Client: The target is a DUF6950 domain-containing protein from Sphingomonadaceae: MIARRPDWEVRLSAYLAERFDAIVFEWGASDCALYTADAVLAMTDADIAARFRGKYSTAAGSAKALRKYGAGTLKDTFDTLLPPKPVGYARRGDVVMHDGAVGICIGADALFMRLPEAGPGLERIPRPDWSHAWSVG

The starting nanobody, numbered sequentially along its chain, is: QVQLQESGGGLVQAGGSLRLSCTTSGFIGGISYISWFRQAPGEEREFVGRIAIKTGRRRYADSVKGRFTISRDNAKNTFYLQMNSLKTEDTAVYYCAAEERALARSYWGQGTQVTVSS

Consultant: However plausible they look, the structures and binding effects here are all predictions, not measurements.

Client: Does the first step, Arg57→Tyr with Glu99→Asp, represent an improvement in binding?

Consultant: No, a predicted regression. The binder's Arg57, in CDR2, rests against target Pro128 and forms a salt bridge with target Asp129, while its Glu99, in CDR3, lies against target Leu115. The variant cannot be placed reliably, so its contacts are unknown. Losing the positive charge could matter, but so could shortening the side chain at 99.

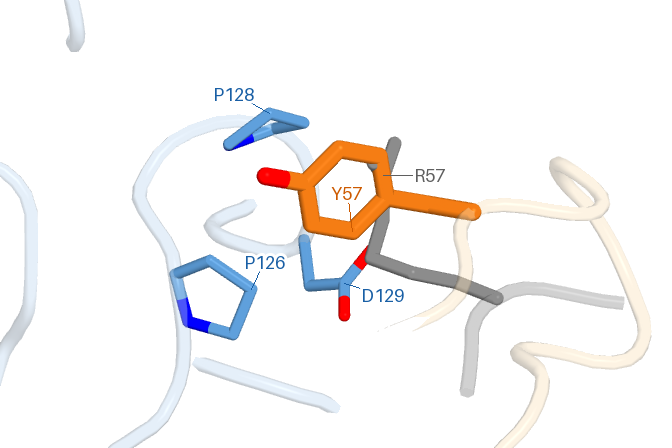
Arg57→Tyr is shown with the old side chain in gray, the new one in orange, and target Pro126, Pro128 and Asp129 in blue. The close-ups each come from a single predicted structure, whose polar contacts are dashed; the text goes by what most predictions agree on, which may be fewer bonds.

Client: Should Ser106→Asn go into the affinity-maturation round?

Consultant: No; it is predicted to undermine binding. This CDR3 serine hydrogen-bonds to target Glu117. Asparagine instead bonds to the backbone of target Pro116 and leans on target Leu115, and binder Ala104 also reaches that proline. The new contacts apparently fail to repay the change.

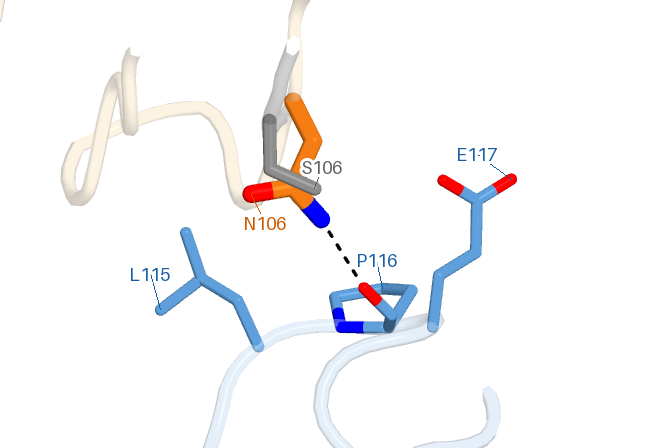
Ser106→Asn is shown beside target Leu115, Pro116 and Glu117.

Client: Does the nanobody bind better with Arg57→Ser and Glu100→Asp?

Consultant: No, it is expected to bind worse, and no dependable binding mode emerges. Binder Glu100 only grazes target Leu115, whereas Arg57 pairs with target Asp129. Both neutral replacements at 57 fare poorly, which suggests the charge is useful, though neither comes alone.

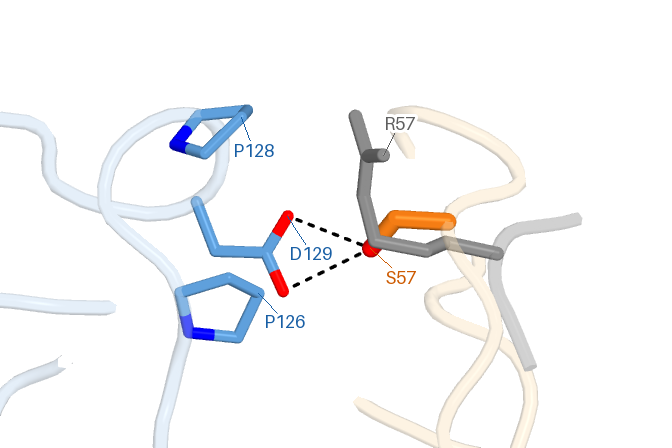
Arg57→Ser appears with target Pro126, Pro128 and Asp129.

Client: Would Arg50→Leu with Arg101→Trp bind better or worse than the baseline?

Consultant: Far worse, by prediction. Binder Arg50 in CDR2 and Arg101 in CDR3 both form salt bridges with target Glu123, and Arg101 also touches target Asp99 and hydrogen-bonds to the backbone of target Met113. The variant has no trustworthy placement. Hydrophobic replacements probably leave this acidic patch without partners.

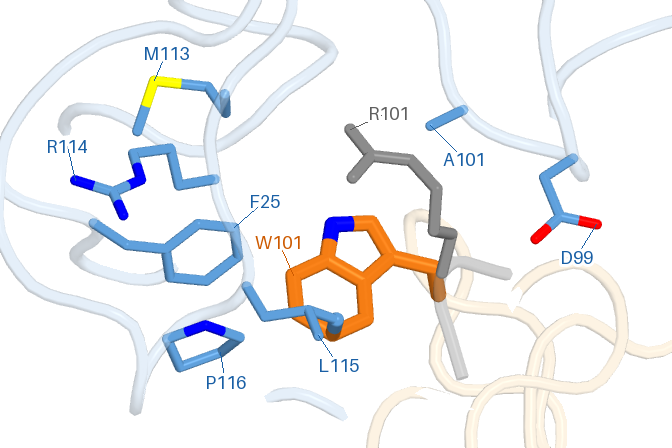
Arg101→Trp is drawn among target residues including Phe25, Asp99, Met113 and Leu115.

Client: Would Ala52→Tyr with Glu100→Asp strengthen the grip on the target?

Consultant: Yes, the pair strengthens predicted binding, and both edits enter the baseline. Binder Ala52, in CDR2, has no steady contact, but tyrosine reaches target Asp99, lying against it and forming a hydrogen bond. Binder position 100 still only brushes target Leu115. Elsewhere, binder Arg59 gains contact with target Pro126, and binder Arg57 leaves target Pro128. The tyrosine is the likelier contributor, although this step does not isolate it.

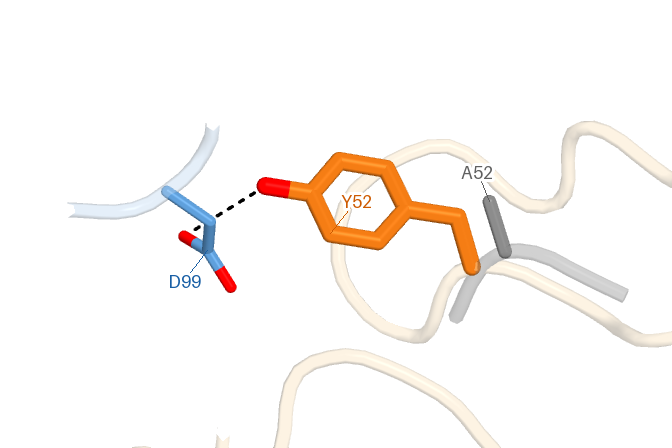
Ala52→Tyr is shown next to target Asp99.

Client: Is Arg101→Lys with Ser106→Phe an improvement on that new baseline?

Consultant: No, a large predicted regression, with no clear docking arrangement. Binder Arg101 nestles against target His98, Asp99 and Ala101 while bonding to target Met113 and Glu123. Binder Ser106 now only skims target Leu115 and Glu117. Lysine keeps the charge but lacks arginine's flat, branched tip, and phenylalanine adds bulk; either could be responsible.

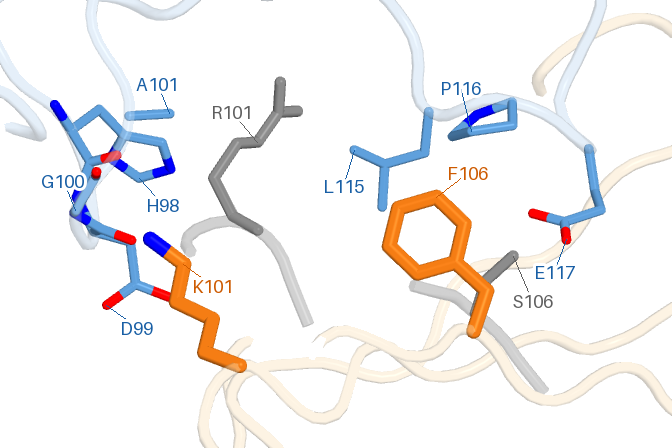
Arg101→Lys and Ser106→Phe are laid onto the earlier design's pose, near target His98, Asp99, Leu115 and Glu117.

Client: Should Ser32→Tyr and Arg105→Tyr go into the maturation round?

Consultant: No; together they are expected to undermine binding severely. Binder Ser32, in CDR1, hydrogen-bonds to target Asp99, while binder Arg105, in CDR3, hardly meets target Leu115. The new contacts cannot be assigned, but a large ring may not fit where the small serine makes its bond.

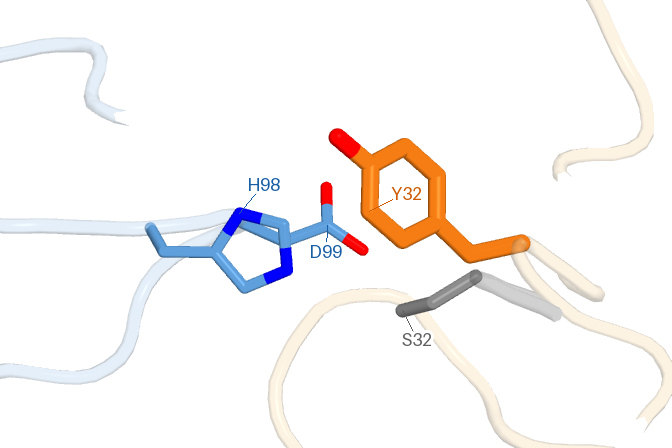
Ser32→Tyr is overlaid on the earlier design's pose, with target His98 and Asp99.

Client: Does the nanobody bind better with Tyr33→Val?

Consultant: No, far worse in the prediction. This CDR1 tyrosine both presses against target His98 and hydrogen-bonds to it. With valine, the binder finds no convincing position. A short side chain without a hydroxyl presumably supplies neither the reach nor the bond.

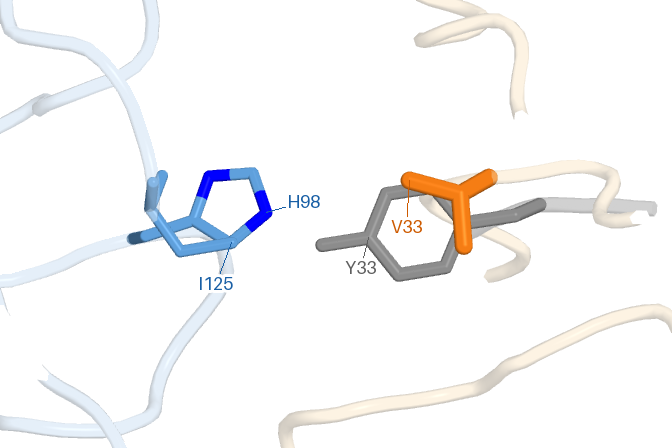
Tyr33→Val is shown with target His98 and Ile125.

Client: Would Arg101→His with Ala102→His bind better or worse than the baseline?

Consultant: The computed binding is far worse, and the arrangement is uncertain. Histidine is shorter than arginine and mostly neutral, so it is unlikely to keep the salt bridge to target Glu123. Binder Ala102 makes a backbone-to-backbone hydrogen bond with target Asp99, a close approach that a bigger side chain might disturb.

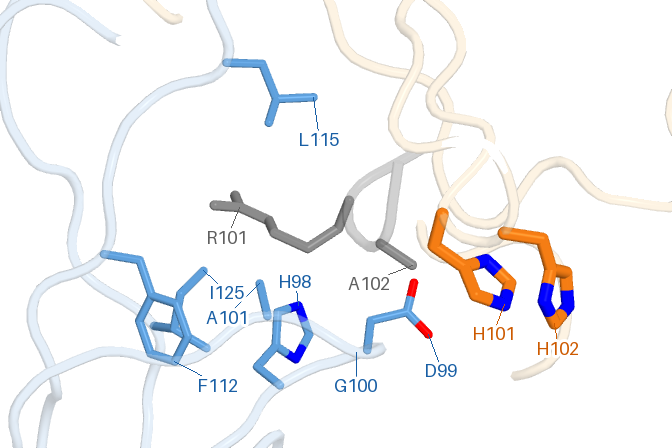
Arg101→His and Ala102→His are laid onto the earlier design's pose, with target residues including His98, Asp99, Gly100 and Ala101.

Client: Would Arg50→Thr with Glu99→Met strengthen the grip?

Consultant: No, it greatly weakens the predicted grip, leaving no reliable structure. Methionine could in principle suit target Leu115, which binder Glu99 touches. Threonine, however, cannot replace the salt bridge to target Glu123, making it the stronger suspect.

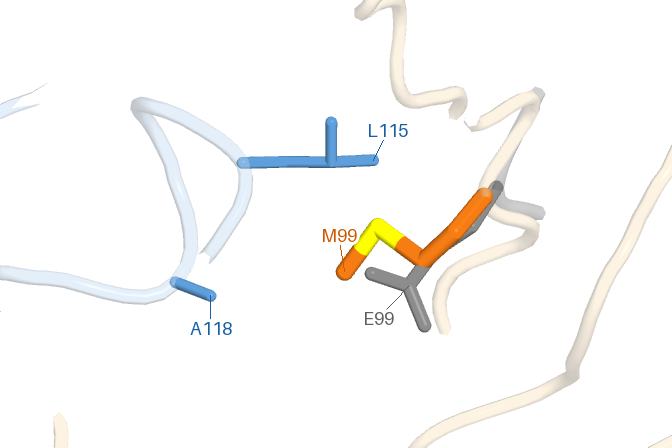
Glu99→Met appears beside target Leu115 and Ala118.

Client: Would ordering Arg50→Thr with Arg105→Met give me a better binder than I have now?

Consultant: No, a much worse one is predicted, again without a settled placement. The binder gives up Arg105, which just grazes target Leu115, and Arg50, which pairs with target Glu123. Every variant lacking Arg50 fares badly, pointing to that salt bridge, though each carries a second edit.

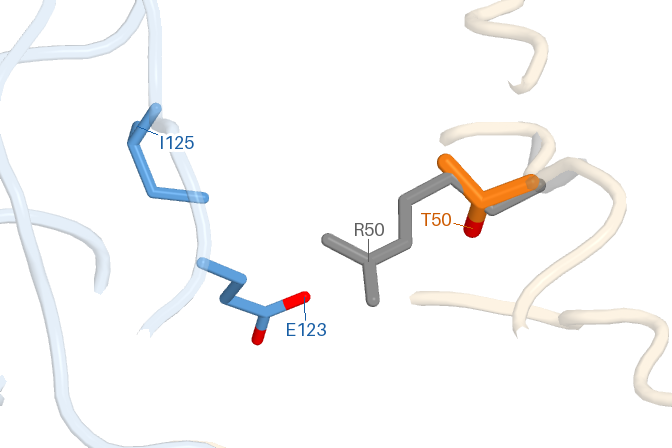
Arg50→Thr is overlaid on the earlier design's pose, beside target Glu123 and Ile125.

Client: Does Tyr33→Phe with Arg59→Leu represent an improvement?

Consultant: No, a large computed regression, with the new contacts unresolved. Phenylalanine keeps the ring that meets target His98 but lacks the hydroxyl for hydrogen bonding. That may be the cost, but replacing binder Arg59, a CDR2 residue resting on target Pro126, could also contribute.

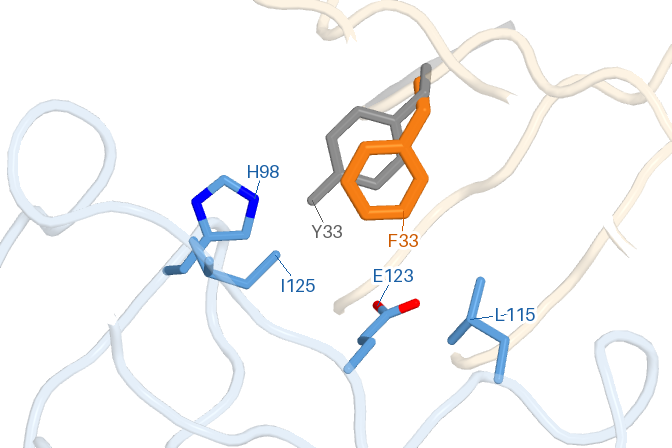
Tyr33→Phe is drawn with target His98, Leu115, Glu123 and Ile125.

Client: Should Arg101→His alone go into the maturation round?

Consultant: No; it sharply undermines predicted binding and yields no credible complex. So this edit is damaging even with binder Ala102 intact. Histidine probably cannot span the backbone of target Met113 and the side chain of target Glu123 as arginine does.

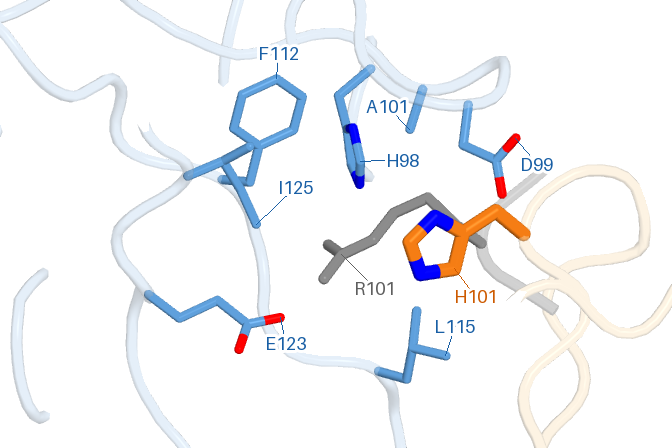
Arg101→His is laid onto the earlier design's pose, with target residues including His98, Asp99 and Glu123.

Client: Does the nanobody bind better with Ser106→Arg?

Consultant: No, predicted binding is about the same, so the baseline keeps serine. Where serine skims target Leu115 and Glu117, arginine hydrogen-bonds to the backbone of target Pro116. Binder Ser32 and Ala102 gain contact with target Asp99 and Gly100, respectively. Meanwhile binder Phe37, Arg45 and Arg59 lose their respective contacts with target Ala118, Glu117 and Pro126. The gains and losses seem to cancel.

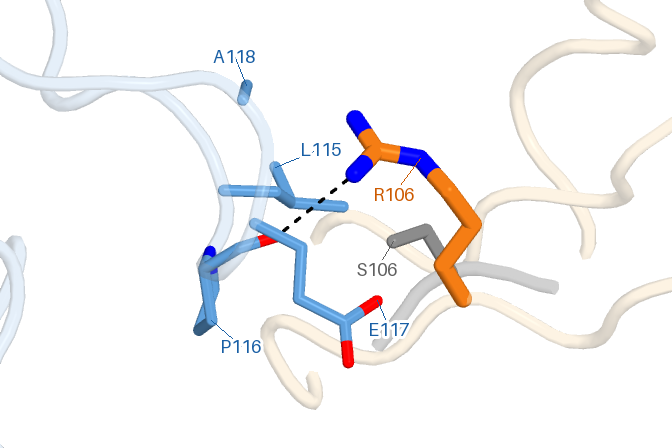
Ser106→Arg is shown with target Leu115, Pro116, Glu117 and Ala118.

Client: Would Gly30→Asp with Arg105→Lys bind better or worse than the baseline?

Consultant: Better, as modelled, and both edits are carried forward. Binder position 30, in CDR1, has no steady contact before or after, and lysine at 105 loses arginine's faint touch on target Leu115. Binder Ala102 and Ala104 settle against target Gly100 and Pro116, while binder Arg45, Arg59 and Arg101 lose contacts with target Glu117, Pro126 and Asp99, respectively. These shifts do not clearly explain the gain.

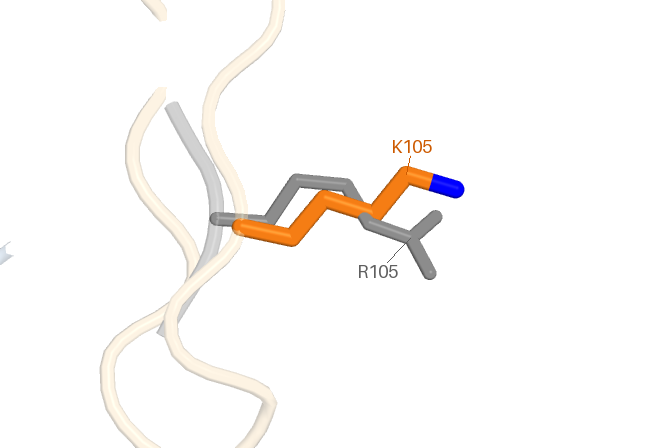
Arg105→Lys is shown with no target residue close enough to draw.

Client: Would Thr55→Asp strengthen the grip?

Consultant: No, the predicted grip is much weaker. This CDR2 threonine lightly touches target Asp129, and aspartate makes no steady contact. Binder Lys54 loses its salt bridge to target Asp99, and binder Ala104 leaves target Pro116. Binder Arg45 regains target Glu117 and binder Arg59 engages target Pro126 and Asp129, without rescuing the result. An added negative charge near an acidic surface plausibly displaces the loop.

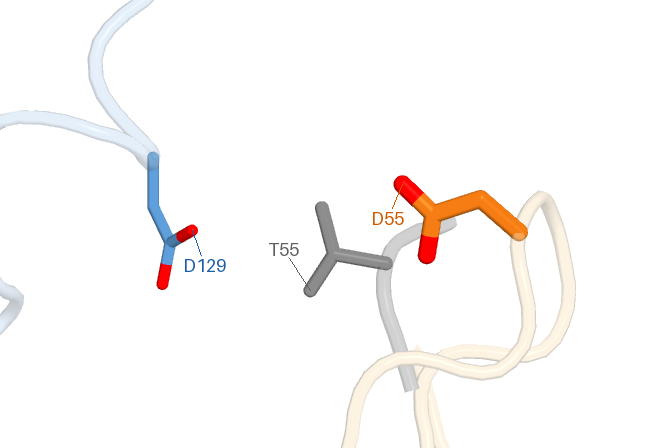
Thr55→Asp appears near target Asp129.

Client: Would ordering Glu99→Gln give me a better binder than I have now?

Consultant: Yes, a better one is predicted, and it becomes the baseline. Glutamine lies against target Leu115 just as glutamate does. Binder Tyr33 now meets that leucine too, binder Phe37 touches target Glu117, and binder Ser106 hydrogen-bonds to it, although binder Ala104 loses target Trp27. Removing the charge while keeping the length probably suits a site beside a hydrophobic leucine and near an acidic glutamate.

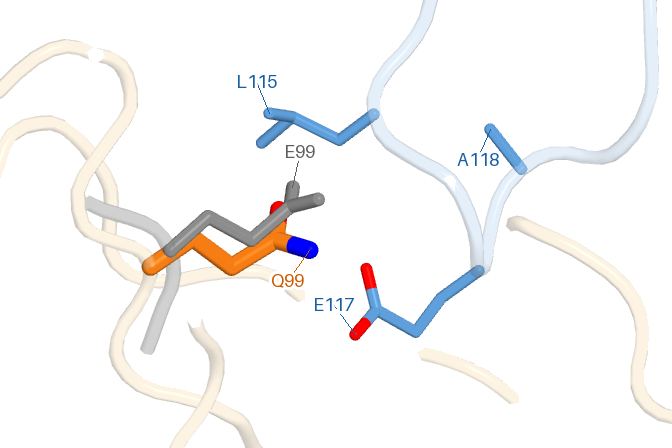
Glu99→Gln is shown with target Leu115, Glu117 and Ala118.

Client: Does Arg101→Lys by itself represent an improvement?

Consultant: No, a large predicted regression, with no dependable binding mode. Binder Arg101 fits against target Asp99 and Ala101 while bonding to the target's Met113 backbone and Glu123. Positive charge alone appears insufficient; the site probably needs the shape and multiple hydrogen-bond donors of arginine's guanidinium group.

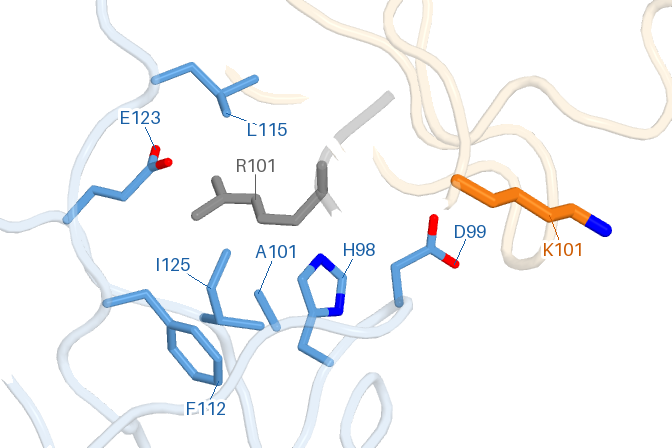
Arg101→Lys is overlaid on the earlier design's pose, with target residues including Asp99, Ala101 and Glu123.

Client: Which design is best overall?

Consultant: The one carrying Gly30→Asp, Ala52→Tyr, Glu99→Gln, Glu100→Asp and Arg105→Lys. It is predicted to bind far better than the start, with a confidently modelled interface. Its sequence is: QVQLQESGGGLVQAGGSLRLSCTTSGFIGDISYISWFRQAPGEEREFVGRIYIKTGRRRYADSVKGRFTISRDNAKNTFYLQMNSLKTEDTAVYYCAAQDRALAKSYWGQGTQVTVSS

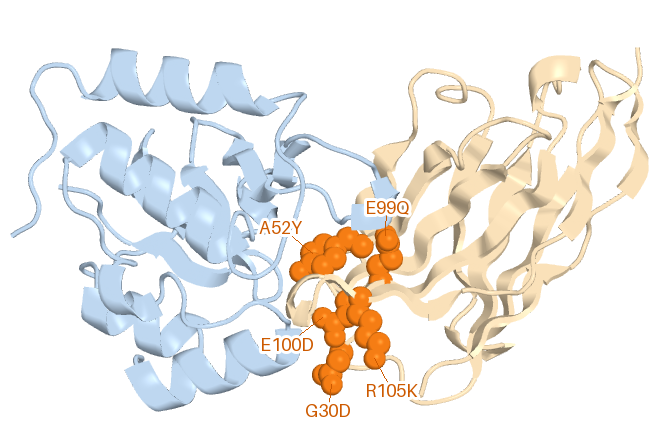
The whole final complex shows the target in pale blue and the binder in pale orange, with side chains that differ from the start as orange spheres.

Client: What does this target want from a binder?

Consultant: The predictions favor positive charges and hydrogen-bond donors placed against its acidic residues. Binder Arg101 is the clearest case, since neither lysine nor histidine can stand in for it at target Met113 and Glu123. Binder Tyr33 also appears to carry the interface, at target His98. With less direct support, they favor binder Arg50, Lys54 and Arg57 opposite target Glu123, Asp99 and Asp129, respectively.

Around target Asp99, they favor hydroxyl groups, from a small serine at binder position 32 and a longer tyrosine at 52. Beside target Leu115, they prefer neutral glutamine to glutamate at binder position 99. At binder 106, serine and arginine do about equally well, and asparagine does worse.

They argue against removing the salt-bridging arginines, shrinking binder Tyr33 or putting an acid at binder 55. Bulky rings at binder 32, 102 and 106 also look risky, though each appears only alongside another edit.